# Binder edits against peroxisomal trans-2-enoyl-CoA reductase

The target is a bacterial protein annotated as peroxisomal trans-2-enoyl-CoA reductase.

Target sequence: MFAEPYGVLKAALIHYGKTLSVRHAPDGIRVNSVSPGNVYFADGVWGEIERETPELFAECLARNPLGRMATPAEVAQAVLFVASPAASFITGTNLLIDGGLTQGVQF

Starting binder: SLYSEMLMIMVKDGKEIQVFLKAGNSILPGKLENGKIYVTYDDKKYSIDLVKLPEALDNEPKSIRVVEKDGKVKLVVTLENGKEREYDLELVQ

The two are predicted to dock like this:
Amino acid sequence: MFAEPYGVLKAALIHYGKTLSVRHAPDGIRVNSVSPGNVYFADGVWGEIERETPELFAECLARNPLGRMATPAEVAQAVLFVASPAASFITGTNLLIDGGLTQGVQF
Amino acid sequence: SLYSEMLMIMVKDGKEIQVFLKAGNSILPGKLENGKIYVTYDDKKYSIDLVKLPEALDNEPKSIRVVEKDGKVKLVVTLENGKEREYDLELVQ
């Protein structure tokens, strides 16, 4: 067993979702995933970091291109969108909702 | 670039929306309806607002499970440092 980069394991899970989407498409079933970036709420890990180590928080926050972290509601809205009829032709994909935080390009 | 958590969403138009909450080695199945996630524990149905799941899955938790604790049924998320976060589940009557 190999000690893989984290991105390789995640790519394998995304490919599994694609496989399921193709298999179940004839049954009218769509299969997608949602991957958030940093999510801020007061009682969460980032809220704790903000209170306890504010210099670390500022450094991590600065990596977010939109100048902030997502709210839980913003992530929930992406889930609702993907599940809704508005996404009726979307299947087999991973929706990255991270405000541009990650450096990779998703195809 | 921490991608261990995924909300996998399976949708059959007009009938059922199944979600699978993956946190580390844990997979918790549920059903999404009217902005809530429904789970089964001890043959009873419980709910939690969808907005709480991004909180529960934030920062790469190692596990997610449903347990009875102190007379209440809760969603328990174990963090990488061993600390736990708890979320109340509401019994559906």

All structures and binding changes described here are computed predictions, not laboratory measurements.

## The ends of the binder's first strand

The first variant carries p.Ser1Met, at the binder's N-terminus, where serine grazes target Tyr6. Predicted affinity is lower than for the starting design. Met1 finds no steady partner, and binder Tyr3 loses its hydrogen bond to target Thr102, which may account for the decline.

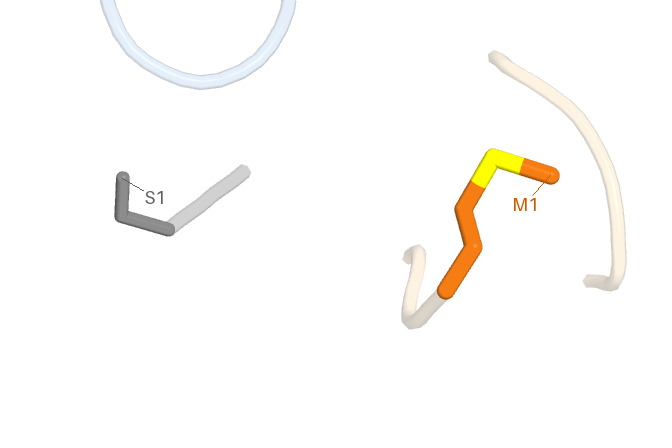
The p.Ser1Met site, with the old side chain gray and the new one orange; target residues, blue in close-ups, are too distant to be drawn here. The close-ups each come from a single predicted structure, whose polar contacts are dashed; some don't hold up in repeat predictions, and the text doesn't count them.

At the far end of the first strand, p.Lys12Tyr replaces a lysine resting against target Ile29. The predicted loss is large. The binder can no longer be placed reliably, so contacts offer no explanation, though a flexible lysine may fit here better than a rigid ring.

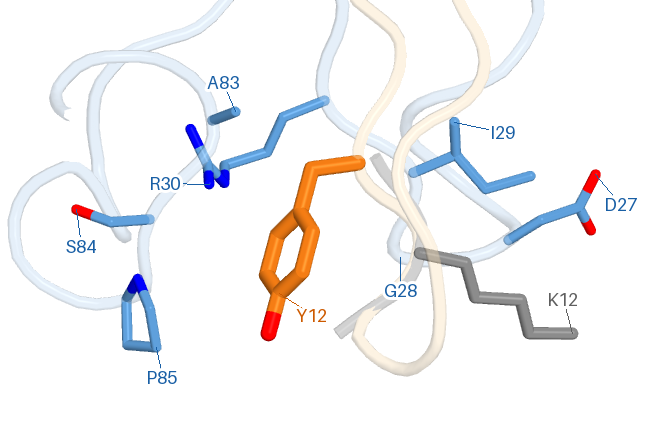
The p.Lys12Tyr edit with target residues Asp27 to Arg30 and Ala83 to Pro85.

## The binder's helix and adjoining surfaces

In p.Ser4Ile/p.Leu50Val/p.Val51Trp, the original loop serine brushes target Tyr6. In the binder's helix, Leu50 covers target Ala76, Val79 and Leu80, while Val51 meets target Pro72 and Ala73. The modelled interaction gets weaker. The binder shifts: Ile4 skims target Pro36, Val50 keeps only Ala76, Trp51 keeps only Pro72, and the first strand loses some packing. Shortening residue 50 plausibly costs hydrophobic coverage, but the edits cannot be separated.

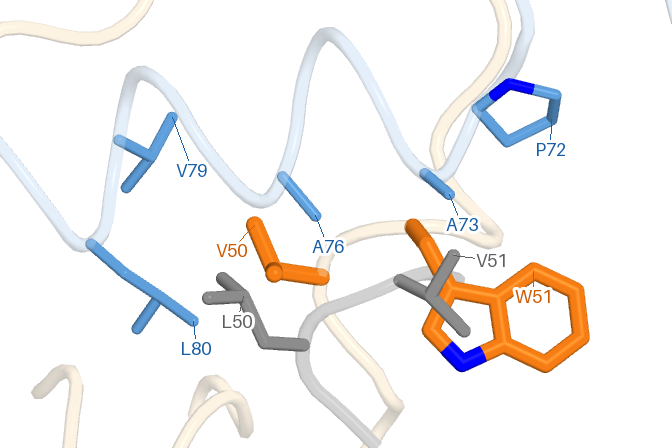
The p.Leu50Val/p.Val51Trp edits with target Pro72, Ala73, Ala76, Val79 and Leu80.

Next, p.Asp13Thr/p.Glu55Ser/p.Asp58Glu alters three acidic residues. Loop residue Asp13 lightly touches target Gly28; in the helix, Glu55 lies against target Phe41 and Pro72, and Asp58 skirts target Gly37, Val39, Phe41, Val45 and Trp46. Predicted affinity falls sharply. No dependable bound arrangement emerges, leaving the responsible edit unclear.

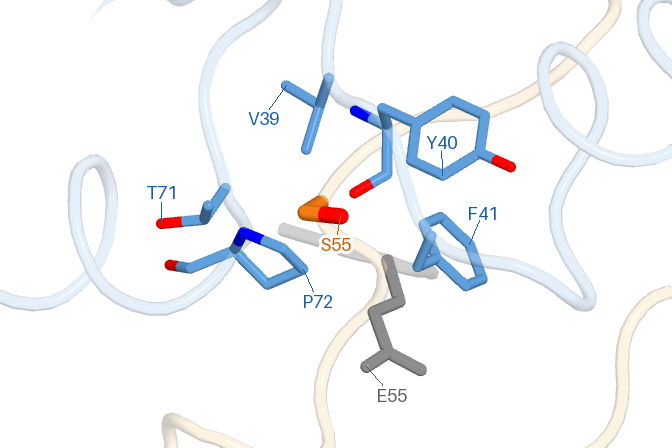
The p.Glu55Ser edit, overlaid on the earlier pose, near target Phe41 and Pro72.

The single edit p.Asp58Arg reverses the charge beside that same, largely nonpolar target patch. The result is a predicted loss. Arg58 hydrogen-bonds to the backbone of target Gly37 and Val39 and leans on Val39, but binder Tyr3 loses its bond to target Thr102. The new hydrogen bonds may not repay the cost of confining a long, charged side chain.

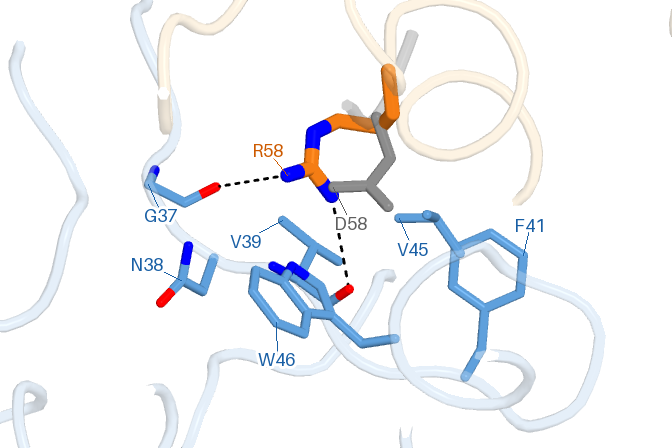
The p.Asp58Arg edit among target Gly37, Val39, Phe41, Val45 and Trp46.

On the binder's third strand, p.Leu32Asn puts a polar amide where leucine meets target Leu80. The modelled interaction becomes much weaker, and the binder's placement turns uncertain. Since the two side chains are broadly similar in shape, lost hydrophobicity is the likely cause, whether at the interface or within the binder's fold. The starting design remains the current lead.

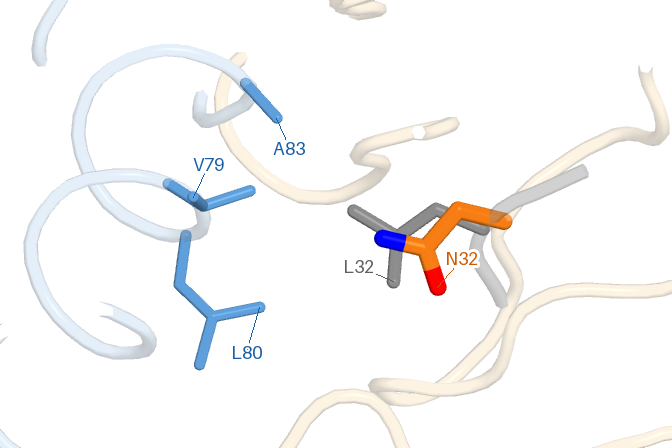
The p.Leu32Asn edit, overlaid on the earlier pose, with target Val79, Leu80 and Ala83.

With p.Glu5Asn/p.Asp58Ala, the binder gives up a loop glutamate that grazes target Tyr6 and Ser35, along with the helix aspartate beside the nonpolar patch. Predicted affinity is higher, and this variant becomes the current lead. Asn5 only brushes target Val34, Ser35 and Pro36, and Ala58 only brushes target Phe41. Shedding poorly paired charges may be the benefit, consistent with arginine's result at position 58, although neither edit is tested alone.

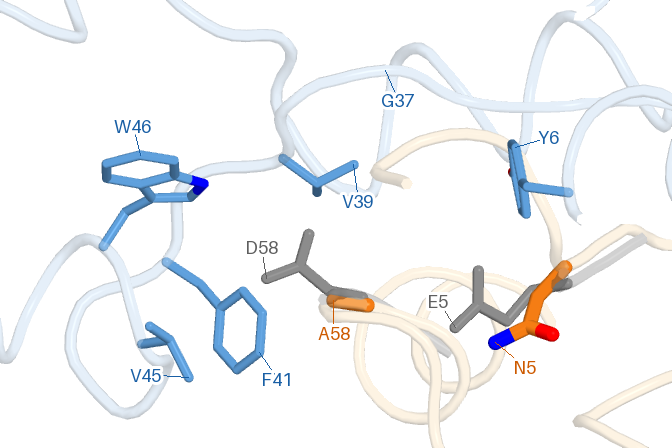
The p.Glu5Asn/p.Asp58Ala edits with target Tyr6, Val39, Phe41, Val45 and Trp46.

## The paired strands and their flanks

The edit p.Leu7Ile falls in the first strand, at a residue whose backbone hydrogen-bonds to that of target Val34. A large predicted gain follows, and Ile7 joins the current lead. The backbone bond persists, while binder Leu2 now reaches target Leu101 and binder Asn5 gains a backbone hydrogen bond to target Lys10. Isoleucine branches at its beta carbon and favors extended conformations, so it may steady the strand and the loop before it.

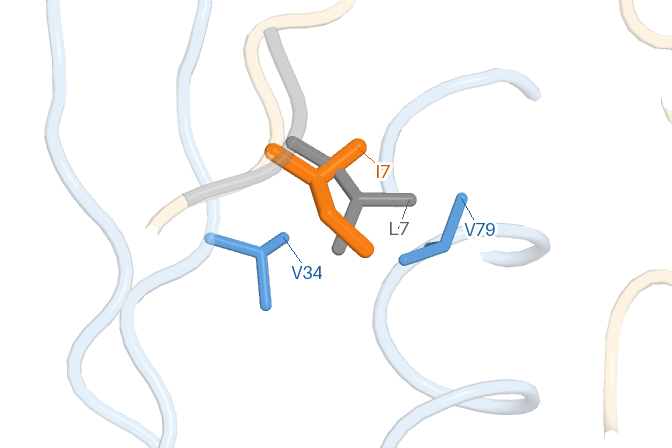
The p.Leu7Ile edit beside target Val34 and Val79.

The variant p.Ile17Thr/p.Leu50Tyr/p.Val51Glu changes residues facing a target helix. Second-strand Ile17 contacts target Ala83, Leu50 covers target Ala76, Val79 and Leu80, and Val51 meets target Pro72, Ala73 and Ala76. Predicted affinity is much lower. Tyr50 retains its partners and hydrogen-bonds to the Ala76 backbone, but Thr17 hardly reaches Ala83 and Glu51 has no stable contact. Binder Leu32 also parts from target Leu80. Polar replacements probably suit this hydrophobic face poorly.

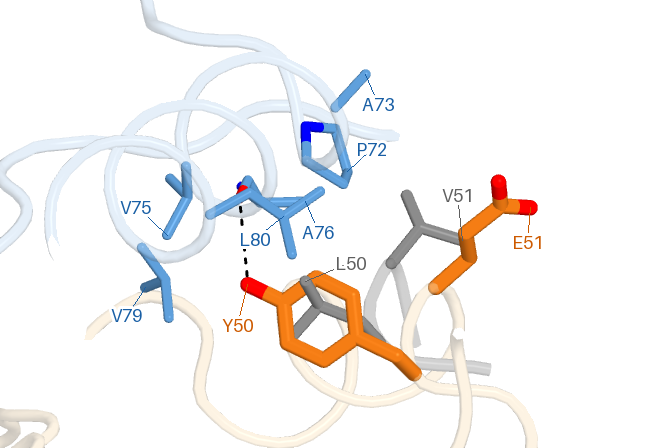
The p.Leu50Tyr/p.Val51Glu edits facing target Pro72, Ala73, Ala76, Val79 and Leu80.

In p.Lys12Val/p.Ile17Tyr/p.Asn59Leu, the outgoing lysine and isoleucine touch target Ile29 and Ala83, respectively, while helix residue Asn59 contacts target Val45 and hydrogen-bonds to target Trp46. The modelled interaction weakens greatly. Val12 and Tyr17 keep their partners, but Leu59 moves to target Phe41 and Gly44. Binder Asn5 loses its bond to target Lys10, and binder Ile9 loses packing with target Ser33 and Val34. Removing the amide at position 59 is one possible cause.

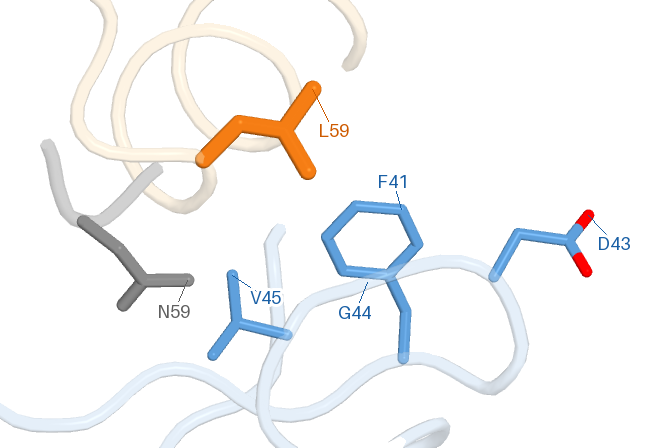
The p.Asn59Leu edit, with the old binder superimposed, near target Phe41, Asp43, Gly44 and Val45.

The pair p.Ile7Arg/p.Arg85Gly replaces the isoleucine opposite target Val34 and an eighth-strand arginine that skims target Phe41 and Asp43 to Val45. This brings a large predicted loss. Arg7 preserves the backbone bond and reaches target Pro36, whereas Gly85 makes no lasting contact. The binder shifts, bringing its Leu79 onto target Val45 but forfeiting the contacts that arrived with Ile7. That fits a steadying role for isoleucine, though glycine could also loosen its own strand.

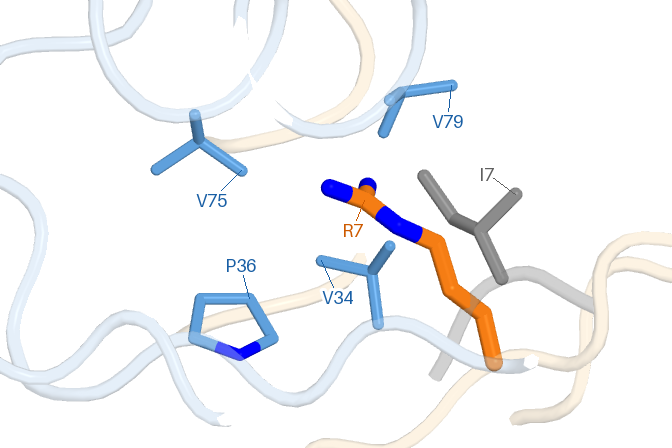
The p.Ile7Arg edit with target Val34, Pro36, Val75 and Val79.

Across the first two strands, p.Met10Phe/p.Ile17Lys exchanges residues touching target Val31 and Ala83, respectively. Predicted affinity is essentially unchanged, so the current lead stays. Phe10 spans target Leu20, Ile29 and Val31, and Lys17 still meets Ala83, perhaps through its hydrocarbon stem. Binder Met8 gains target Gly17, but binder Leu2 and Ile9 lose target Leu101 and Val34, so the changes may cancel.

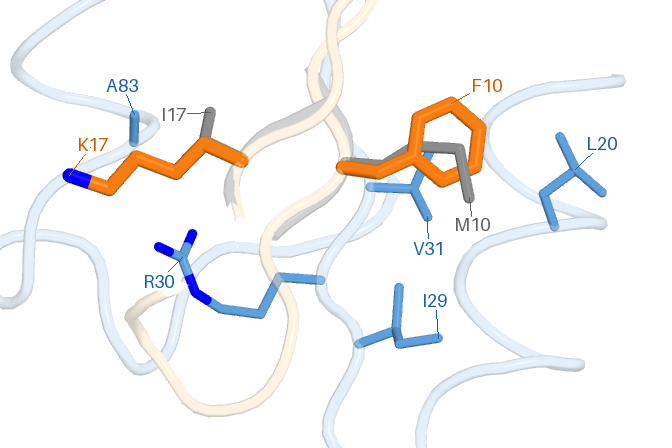
The p.Met10Phe/p.Ile17Lys edits with target Leu20, Ile29, Arg30, Val31 and Ala83.

## The target's helices and N-terminal edge

The variant p.Met6Trp/p.Asn25Trp/p.Glu55Val replaces a first-strand methionine nestled among target Lys10, Leu13 and Ser33, a loop asparagine against target Tyr6, and the helix glutamate on target Phe41 and Pro72. The modelled interaction is weaker. Val55 keeps its partners, but Trp6 retains only Leu13, Trp25 has no consistent contact, and binder Asn5 loses its bond to target Lys10. The tryptophans may be too bulky for these sites.

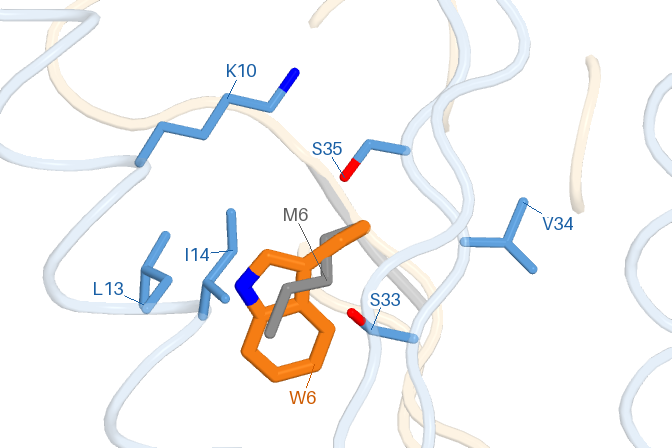
The p.Met6Trp edit near target Lys10, Leu13, Ile14 and Ser33.

In p.Lys22Phe/p.Pro54Val/p.Glu60Met, the old second-strand lysine lies along target Leu9, Lys10 and Leu13, the helix proline meets target Pro72, Val75 and Ala76, and the loop glutamate has no steady partner. A predicted gain makes this the current lead. Phe22 rests on Leu13, Val54 keeps proline's partners, and Met60 grazes target Val45 and Trp46. Binder Asn59 gains a hydrogen bond to the backbone of target Val45, and binder Arg85 forms a salt bridge with target Glu48. Replacing proline may relax the helix, but no single edit can take the credit.

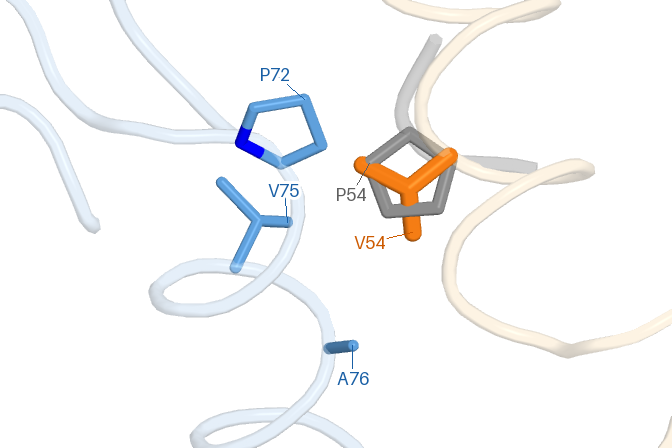
The p.Pro54Val edit against target Pro72, Val75 and Ala76.

The edits p.Asn5Val/p.Leu50Trp/p.Val51Phe remove a loop asparagine lightly touching target Tyr6, Lys10 and Pro36, the leucine over target Ala76, Val79 and Leu80, and the valine on target Pro72. Predicted affinity holds about level, and the edits are not kept. Val5 makes a backbone hydrogen bond to Lys10, Trp50 retains leucine's partners and bonds to the Ala76 backbone, and Phe51 spreads across target Ala73, Ala76, Gln77 and Leu80. These added contacts do not explain the flat result; the smaller residues may already cover this surface adequately.

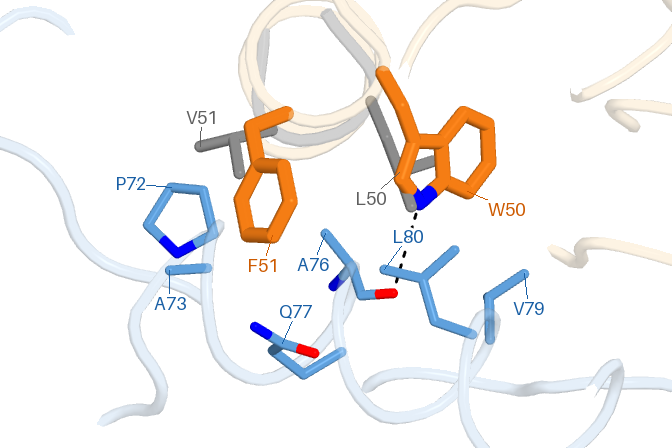
The p.Leu50Trp/p.Val51Phe edits with target Pro72, Ala73, Ala76, Gln77, Val79 and Leu80.

In the binder's N-terminal loop, p.Leu2Val shortens a side chain that now lies against target Leu9. The modelled interaction is about as strong as before, leaving the current lead in place. Val2 contacts target Ala3 instead, and binder Lys83 loses its salt bridge to target Glu48, suggesting that neither original contact is decisive.

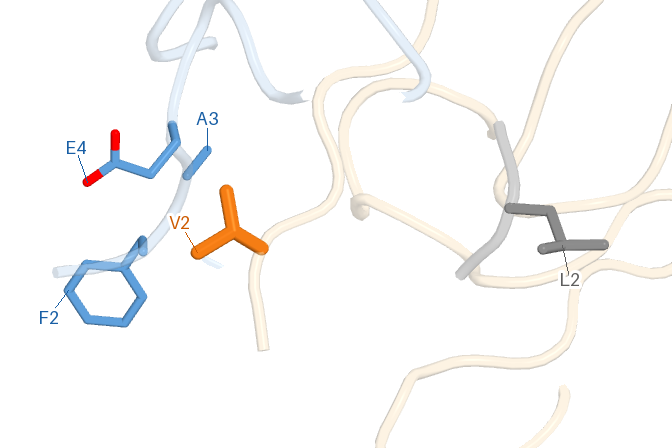
The p.Leu2Val edit, with the old binder superimposed, near target Phe2, Ala3 and Glu4.

## The whole interface

The best design carries p.Glu5Asn/p.Leu7Ile/p.Lys22Phe/p.Pro54Val/p.Asp58Ala/p.Glu60Met. Its interface is confidently modelled, and its predicted affinity is much higher than at the start.

Final binder: SLYSNMIMIMVKDGKEIQVFLFAGNSILPGKLENGKIYVTYDDKKYSIDLVKLVEALANMPKSIRVVEKDGKVKLVVTLENGKEREYDLELVQ

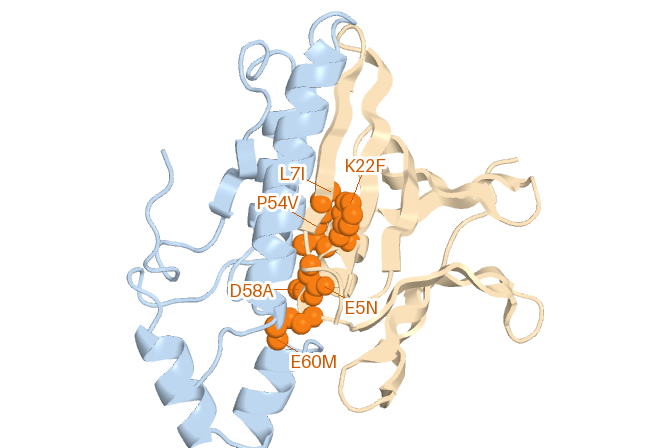
The final complex, with the target pale blue, the binder pale orange and side chains that differ from the start as orange spheres.

The predictions favor a binder that extends the target's sheet, pairing the backbones of binder residues 7, 9, 11 and 13 with target Val34, Asn32, Arg30 and Gly28. Beta-branched isoleucine at position 7 gives the clearest predicted gain from a single edit. Flexible Met6 and Lys12 appear worth retaining beside this pairing.

Against the target helix from Pro72 to Ala83, the predictions favor hydrophobic side chains at binder positions 9, 32, 50, 51 and 54, with no evident advantage from aromatics at 50 and 51. Near target Val39 to Glu48, the favored binder combines small, neutral Ala58, hydrogen-bonding Asn59 and positively charged Arg85, though these preferences, like that for Phe22 on target Leu13, rest mostly on combined edits.

Single edits argue against methionine at binder position 1, tyrosine at 12, asparagine at 32 and arginine at 58. Combined edits also caution against tryptophan at 6 and charge at 7 or 51. Overall, the predictions favor preserving strand pairing and hydrophobic fit over adding bulk for extra contacts.